Client: What is the target, and where does the binder sit?

Consultant: It is an ABM domain-containing protein from Parvularculaceae. The site spans a helical surface, a loop and a strand near its C-terminus. All structures and binding outcomes here are predicted, not measured.

Client: The target sequence is: MKKTTALAIAVLIALAAAPCGRNEAQAAPAPTDAAHLIIVFHVSEDRLGDFLPIMTGVNEDMAGEEGFMNAVVYRDADDPLTFTLIEQWESRALHEAHYERIVEAGGWANILAMLTQAPVLRYNDKL

The starting minibinder, 81 residues long, is: SKYENVTEEELEEILERLEEDPDDISEEELDEYAEIAEAYYEENGIVDKIKGLLFEFNKNSLTKFMKRIYIKYIIKLLLSQ

Predicted complex (target, then binder):
Amino acid sequence: MKKTTALAIAVLIALAAAPCGRNEAQAAPAPTDAAHLIIVFHVSEDRLGDFLPIMTGVNEDMAGEEGFMNAVVYRDADDPLTFTLIEQWESRALHEAHYERIVEAGGWANILAMLTQAPVLRYNDKL
Amino acid sequence: SKYENVTEEELEEILERLEEDPDDISEEELDEYAEIAEAYYEENGIVDKIKGLLFEFNKNSLTKFMKRIYIKYIIKLLLSQ
């Protein structure tokens, strides 16, 4: 009986099921303009069961998002309620468009409801 | 809260401001708007419908763009009640 977890994932990845079916994605994007995000989440203990599948499914769930390249999730080895998500996007503008879509769909609010404090979400340059 | 008796008209004015050129809105204004929206939320008993107002705006947590988008979403949600 687990529609609640699927709801959170679906909202975060809205429209991920619509394949582009485009051959234009065969060429590798130029990584020098890529956006690199580091996101830190502090999850409440009673919501960990809902949060975990979102993190473990992030690459599959976002694979169809325009501009998404890759994500890696780390769980703090000393604090099982702290997660670090590292994402790469073809551009900051494409990630901002993604953020606007997940906010408007209610997915961001759903994630925030699982947290004990505001997440840290920063764009970084790769050195 | 620093704000009391926030009205729907005040929220509508903030929403109009947020629809203007984003470059004209300072981060301090966005932080103030978030506090006003939260005060309205708390005063009007909408807690069960808007879980996730744990967001405490912090200079280093979210970008100005993200704050604007989220505050706009929250205000629209509050006004739709």

How do they meet?

Consultant: In a binder loop, F55 rests on target A118, S61 forms a backbone-to-backbone hydrogen bond with target L121, and T63 lies against target Y123. From the binder's third helix, F65, M66, I69, Y70 and Y73 cover the surface around target Y99, V103 and W108. This is our initial working design.

Client: What is the expected outcome of T to D at position 63?

Consultant: Binding is likely much impaired. Binder T63 sits against target Y123, whereas the aspartate candidate has no reliable placement. A short, charged side chain may be costly to strip of water beside that ring.

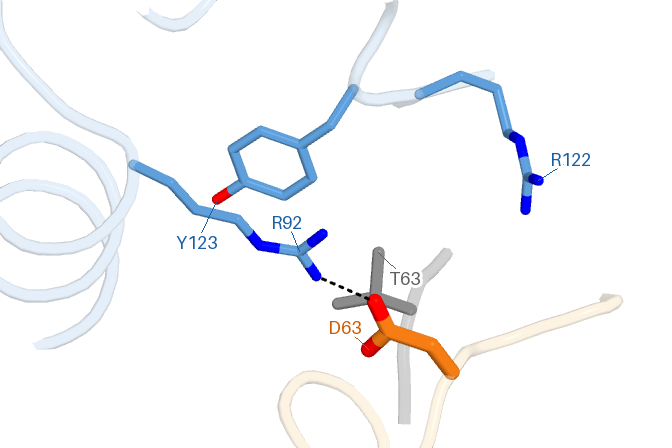
T to D at position 63 near target R92, R122 and Y123, with the old side chain gray, the new one orange and target residues blue. In every panel, a dashed line is a polar contact in that particular model; only those that persist from model to model count as bonds in the text.

Client: With M to Q at position 66, would the binder hold on more firmly?

Consultant: No, far less firmly, by prediction. Binder M66 contacts target Y99, L121 and Y123; glutamine keeps only Y99. The binder shifts, gaining salt bridges to target E100 and E104 but losing its backbone bond to target L121. A polar amide seems ill suited to this hydrophobic patch.

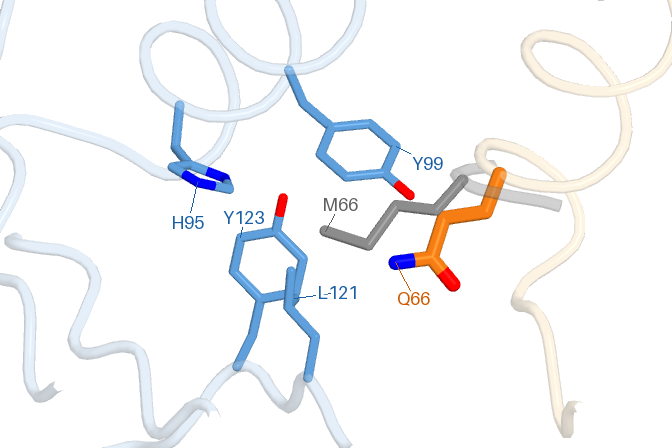
M to Q at position 66, with target H95, Y99, L121 and Y123.

Client: Does binding get worse or better with L to I at position 54 plus M to F at position 66?

Consultant: Much worse, most likely, with no dependable docking. Binder L54 has no lasting target contact, while M66 nestles among target Y99, L121 and Y123. A rigid ring may not fit where flexible methionine does, though this candidate cannot separate the edits.

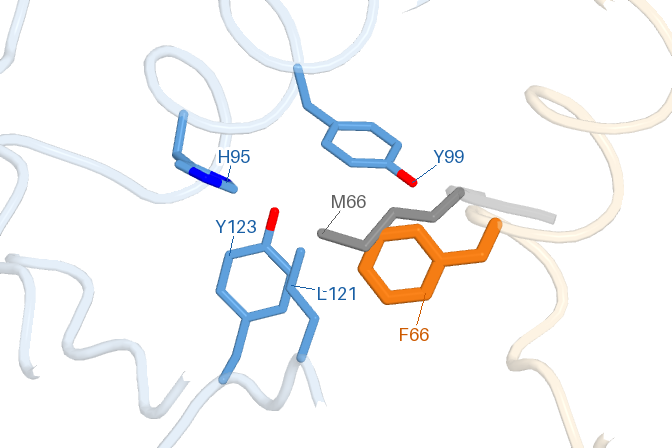
M to F at position 66, with target H95, Y99, L121 and Y123.

Client: Is G to A at position 52 predicted to improve on the working design?

Consultant: No, it is a large step backward. Binder G52 only grazes target L112 and A113, yet alanine leaves the placement uncertain. Contacts hardly explain this; perhaps the loop needs a backbone shape that glycine adopts more easily.

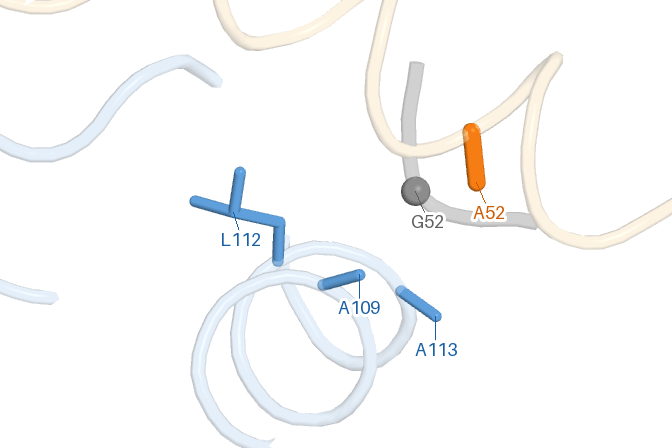
G to A at position 52, overlaid on the working design's pose near target A109, L112 and A113.

Client: Would Y to N at position 73 be a step backward?

Consultant: Yes, predicted binding worsens sharply. Binder Y73 spreads over target V103, E104 and G106, and with asparagine no convincing complex emerges. The small amide probably cannot cover the same surface.

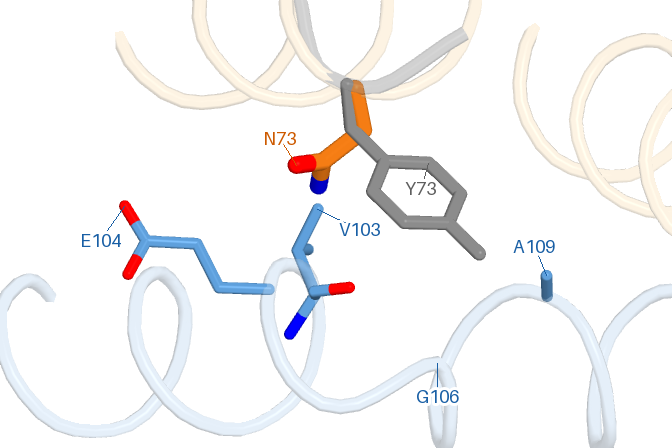
Y to N at position 73, overlaid on the working design's pose near target V103, E104 and G106.

Client: How would F to I at position 65 change the interaction?

Consultant: It is expected to weaken it greatly. Binder F65 leans on target E96, while the isoleucine candidate finds no settled position. Both side chains are hydrophobic, so the ring's reach and flat face may be what matters.

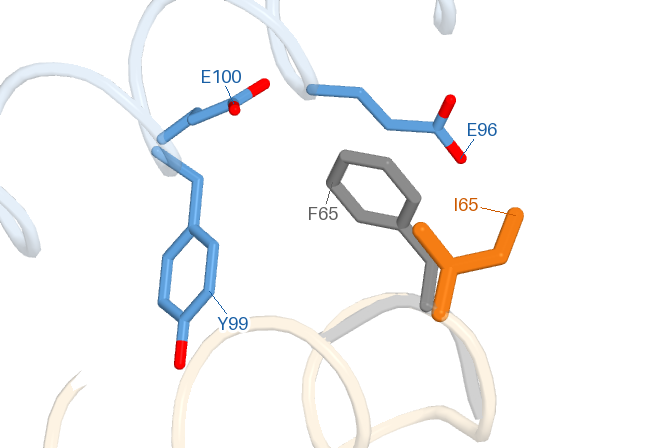
F to I at position 65, overlaid on the working design's pose near target E96, Y99 and E100.

Client: What is the expected outcome of S to Y at position 61 with T to W at position 63?

Consultant: Binding is likely severely impaired, and the binder cannot be placed reliably. Its small S61 and T63 lie along the target strand at L121 and Y123. Large rings could crowd that approach, though either edit might be responsible.

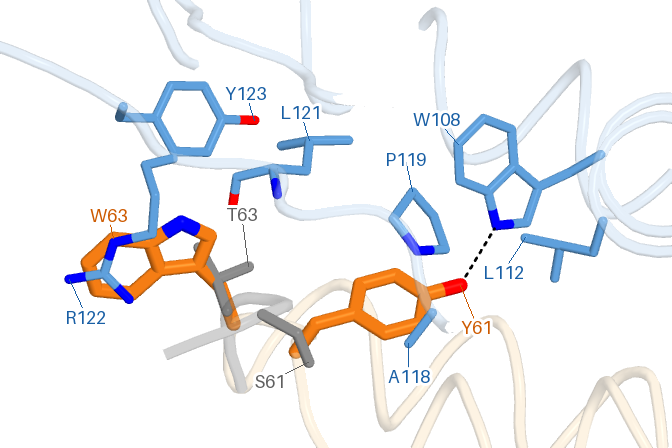
S to Y at position 61 and T to W at position 63, with target residues including P119, L121 and Y123.

Client: Would L to P at position 62 give a firmer hold?

Consultant: No, the modelled hold is less firm. Binder L62 only brushes the target. Proline settles against target L121, but the binder shifts and loses the backbone hydrogen bonds from its S61 and M66, despite new bonds from its K49. Proline's constrained backbone may distort the loop.

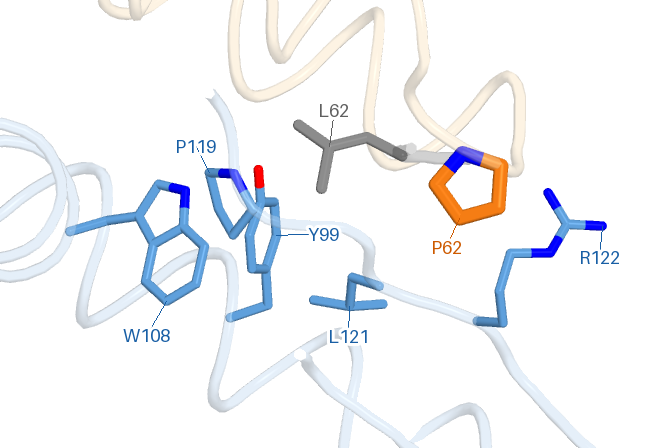
L to P at position 62, with target Y99, W108, P119, L121 and R122.

Client: Is binding worse or better with S to W at position 61 and T to E at position 63?

Consultant: Far worse, most likely. Binder E63 keeps the contact with target Y123 and adds a salt bridge to target R92. But binder W61 merely skims the strand, and the backbone bonds to target L121 and Y99 disappear. The new charge pair apparently cannot compensate.

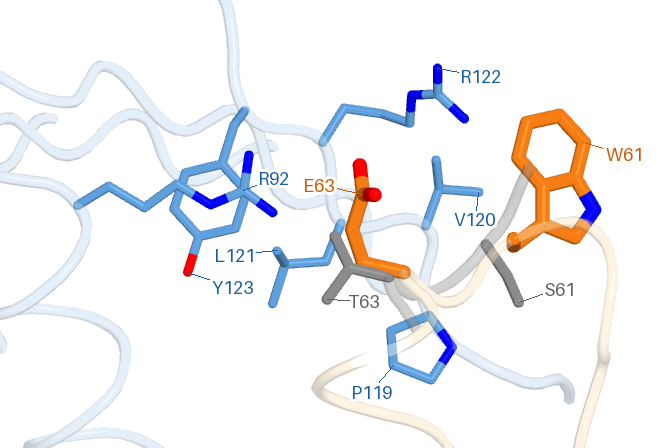
S to W at position 61 and T to E at position 63, with target R92 and P119 through Y123.

Client: Is N to I at position 60 a predicted improvement?

Consultant: No, a big step backward. Binder N60 lightly touches target V120 and R122; isoleucine instead lies against target A118 and P119. Binder S61 and M66 lose their backbone bonds, suggesting that the new hydrophobic contact pulls the loop out of alignment.

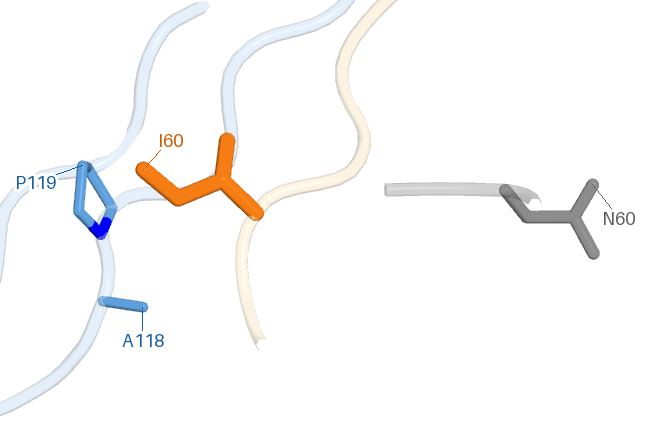
N to I at position 60 near target A118 and P119, with the old binder overlaid on the new pose.

Client: Would K to Y at position 59 with Y to R at position 73 set the binder back?

Consultant: Yes, computed binding worsens greatly, with no trustworthy arrangement. Binder K59 just reaches target R122, while binder Y73 covers target V103, E104 and G106. Losing that ring is a plausible cause, as with asparagine, but the edit at 59 may contribute.

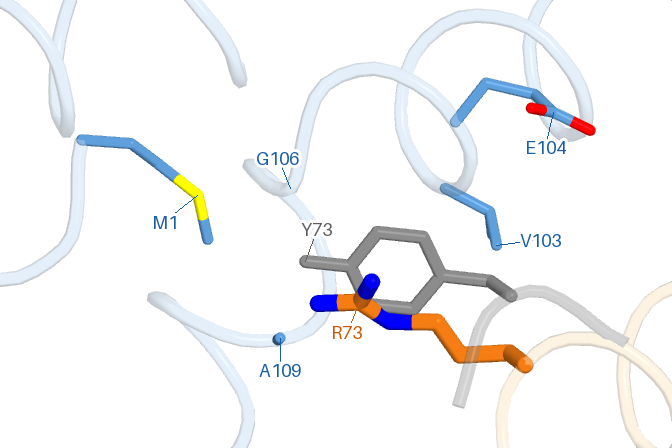
Y to R at position 73, with target residues including V103, E104 and G106.

Client: How would L to I at position 54 with I to A at position 69 change the interaction?

Consultant: It is predicted to strengthen it, so both edits enter the working design. Binder position 54 has no persistent contact before or after. Binder I69 touches target Y99, E100 and V103; alanine keeps only Y99, while binder F65 gains contact with target E100. The smaller side chain may make room for that ring, but neither edit is tested alone.

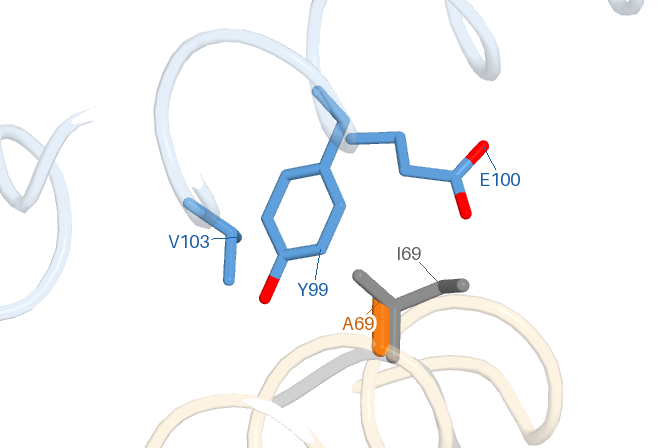
I to A at position 69, with target Y99, E100 and V103.

Client: What is expected from L to E at position 53 with F to Y at position 57?

Consultant: Binding is likely much impaired relative to the new working design, and the docking becomes uncertain. Binder L53 rests on target T116, while binder F57 has no consistent contact. A carboxylate might sit poorly near the target loop's backbone oxygens, though the edits' effects are entangled.

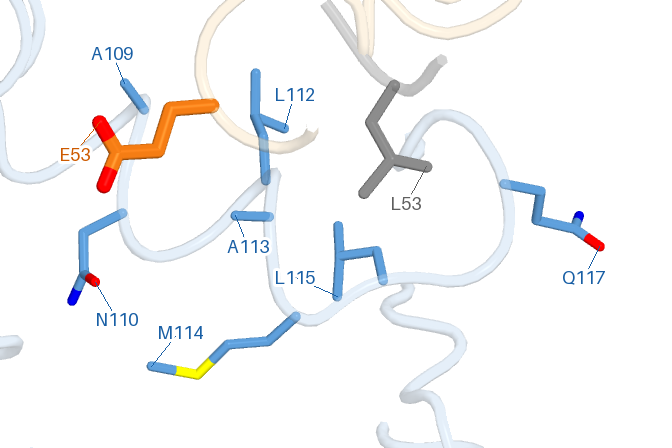
L to E at position 53, overlaid on the working design's pose near target A113, L115 and Q117.

Client: In this working design, would M to Q at position 66 give a firmer hold?

Consultant: No, a far weaker one is predicted. Binder M66 still contacts target Y99, L121 and Y123, and this time glutamine yields no credible placement. Similar length seems insufficient without methionine's nonpolar character.

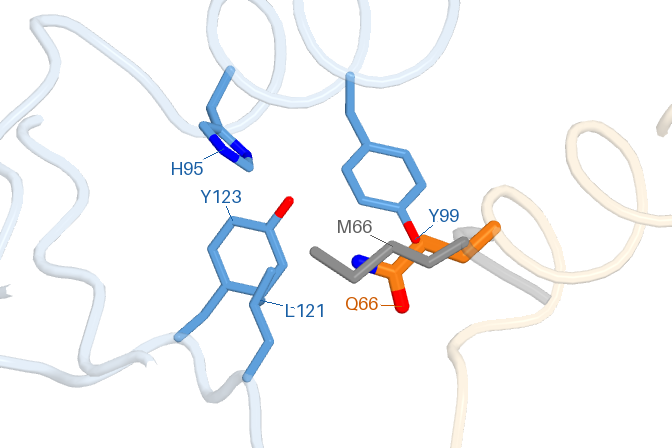
M to Q at position 66, beside target H95, Y99, L121 and Y123.

Client: Does M to S at position 66 make binding worse or better?

Consultant: Much worse, most likely, with no well-defined complex. Serine is probably too short and polar to fill methionine's place among target Y99, L121 and Y123.

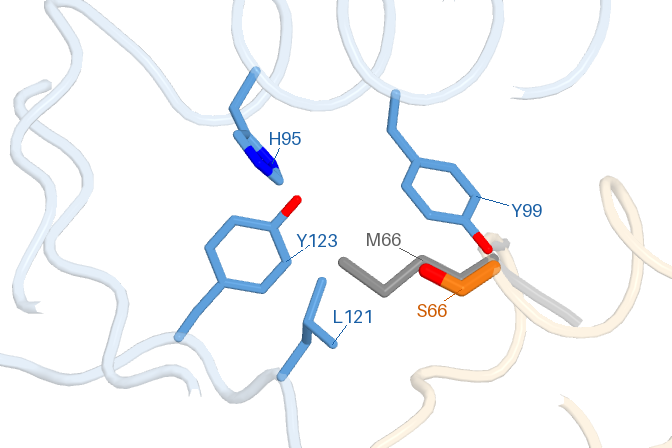
M to S at position 66, overlaid on the working design's pose near target Y99, L121 and Y123.

Client: Is L to K at position 53 predicted to improve on the working design?

Consultant: Yes, it is an improvement, and it is carried forward. Where leucine touches target T116, lysine lies against target A113 and hydrogen bonds to the backbone of target L115. Binder F55 gains contacts with target L112, L115 and T116, although binder S61 loses a hydrogen bond to the backbone of target P119. Lysine's long stem and hydrogen-donating tip may together seat the loop more snugly.

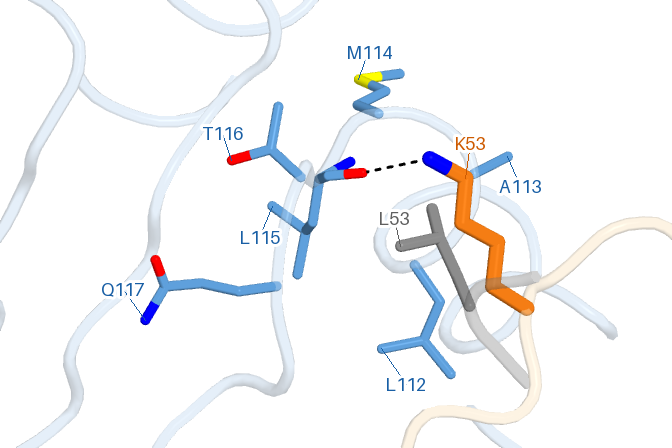
L to K at position 53, with target L112 through Q117.

Client: Which design is best overall?

Consultant: The one carrying L to K at position 53, L to I at position 54 and I to A at position 69. Its predicted binding is far better than the start's, and its interface is confidently modelled. Its sequence is: SKYENVTEEELEEILERLEEDPDDISEEELDEYAEIAEAYYEENGIVDKIKGKIFEFNKNSLTKFMKRAYIKYIIKLLLSQ

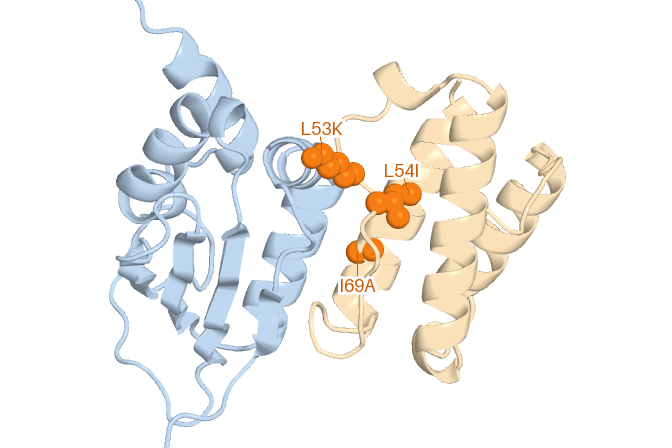
The whole final complex, with the target pale blue, the binder pale orange and side chains that differ from the start as orange spheres.

Client: So what does this target want from a binder?

Consultant: On the binder's helix, the predictions favor flexible, nonpolar methionine at 66 against target Y99, L121 and Y123, with aromatic rings at 65 near target E96 and at 73 over target V103. Binder Y70 meets target W108 and L112, but is never varied. Alanine is favored at 69, at least alongside isoleucine at 54.

In the binder's loop, they favor glycine at 52, lysine at 53 reaching the target's backbone, and F55 lying across the target loop. Binder positions 60 to 63 fare best unchanged, with small, neutral residues at 61 and 63 beside the target strand.

They disfavor polar replacements at binder position 66, losing the rings at 65 or 73, and bulky or acidic replacements at 61 and 63. They also favor preserving the backbone hydrogen bonds to target L121 and Y99: every candidate that trades these for new contacts is predicted to bind less well.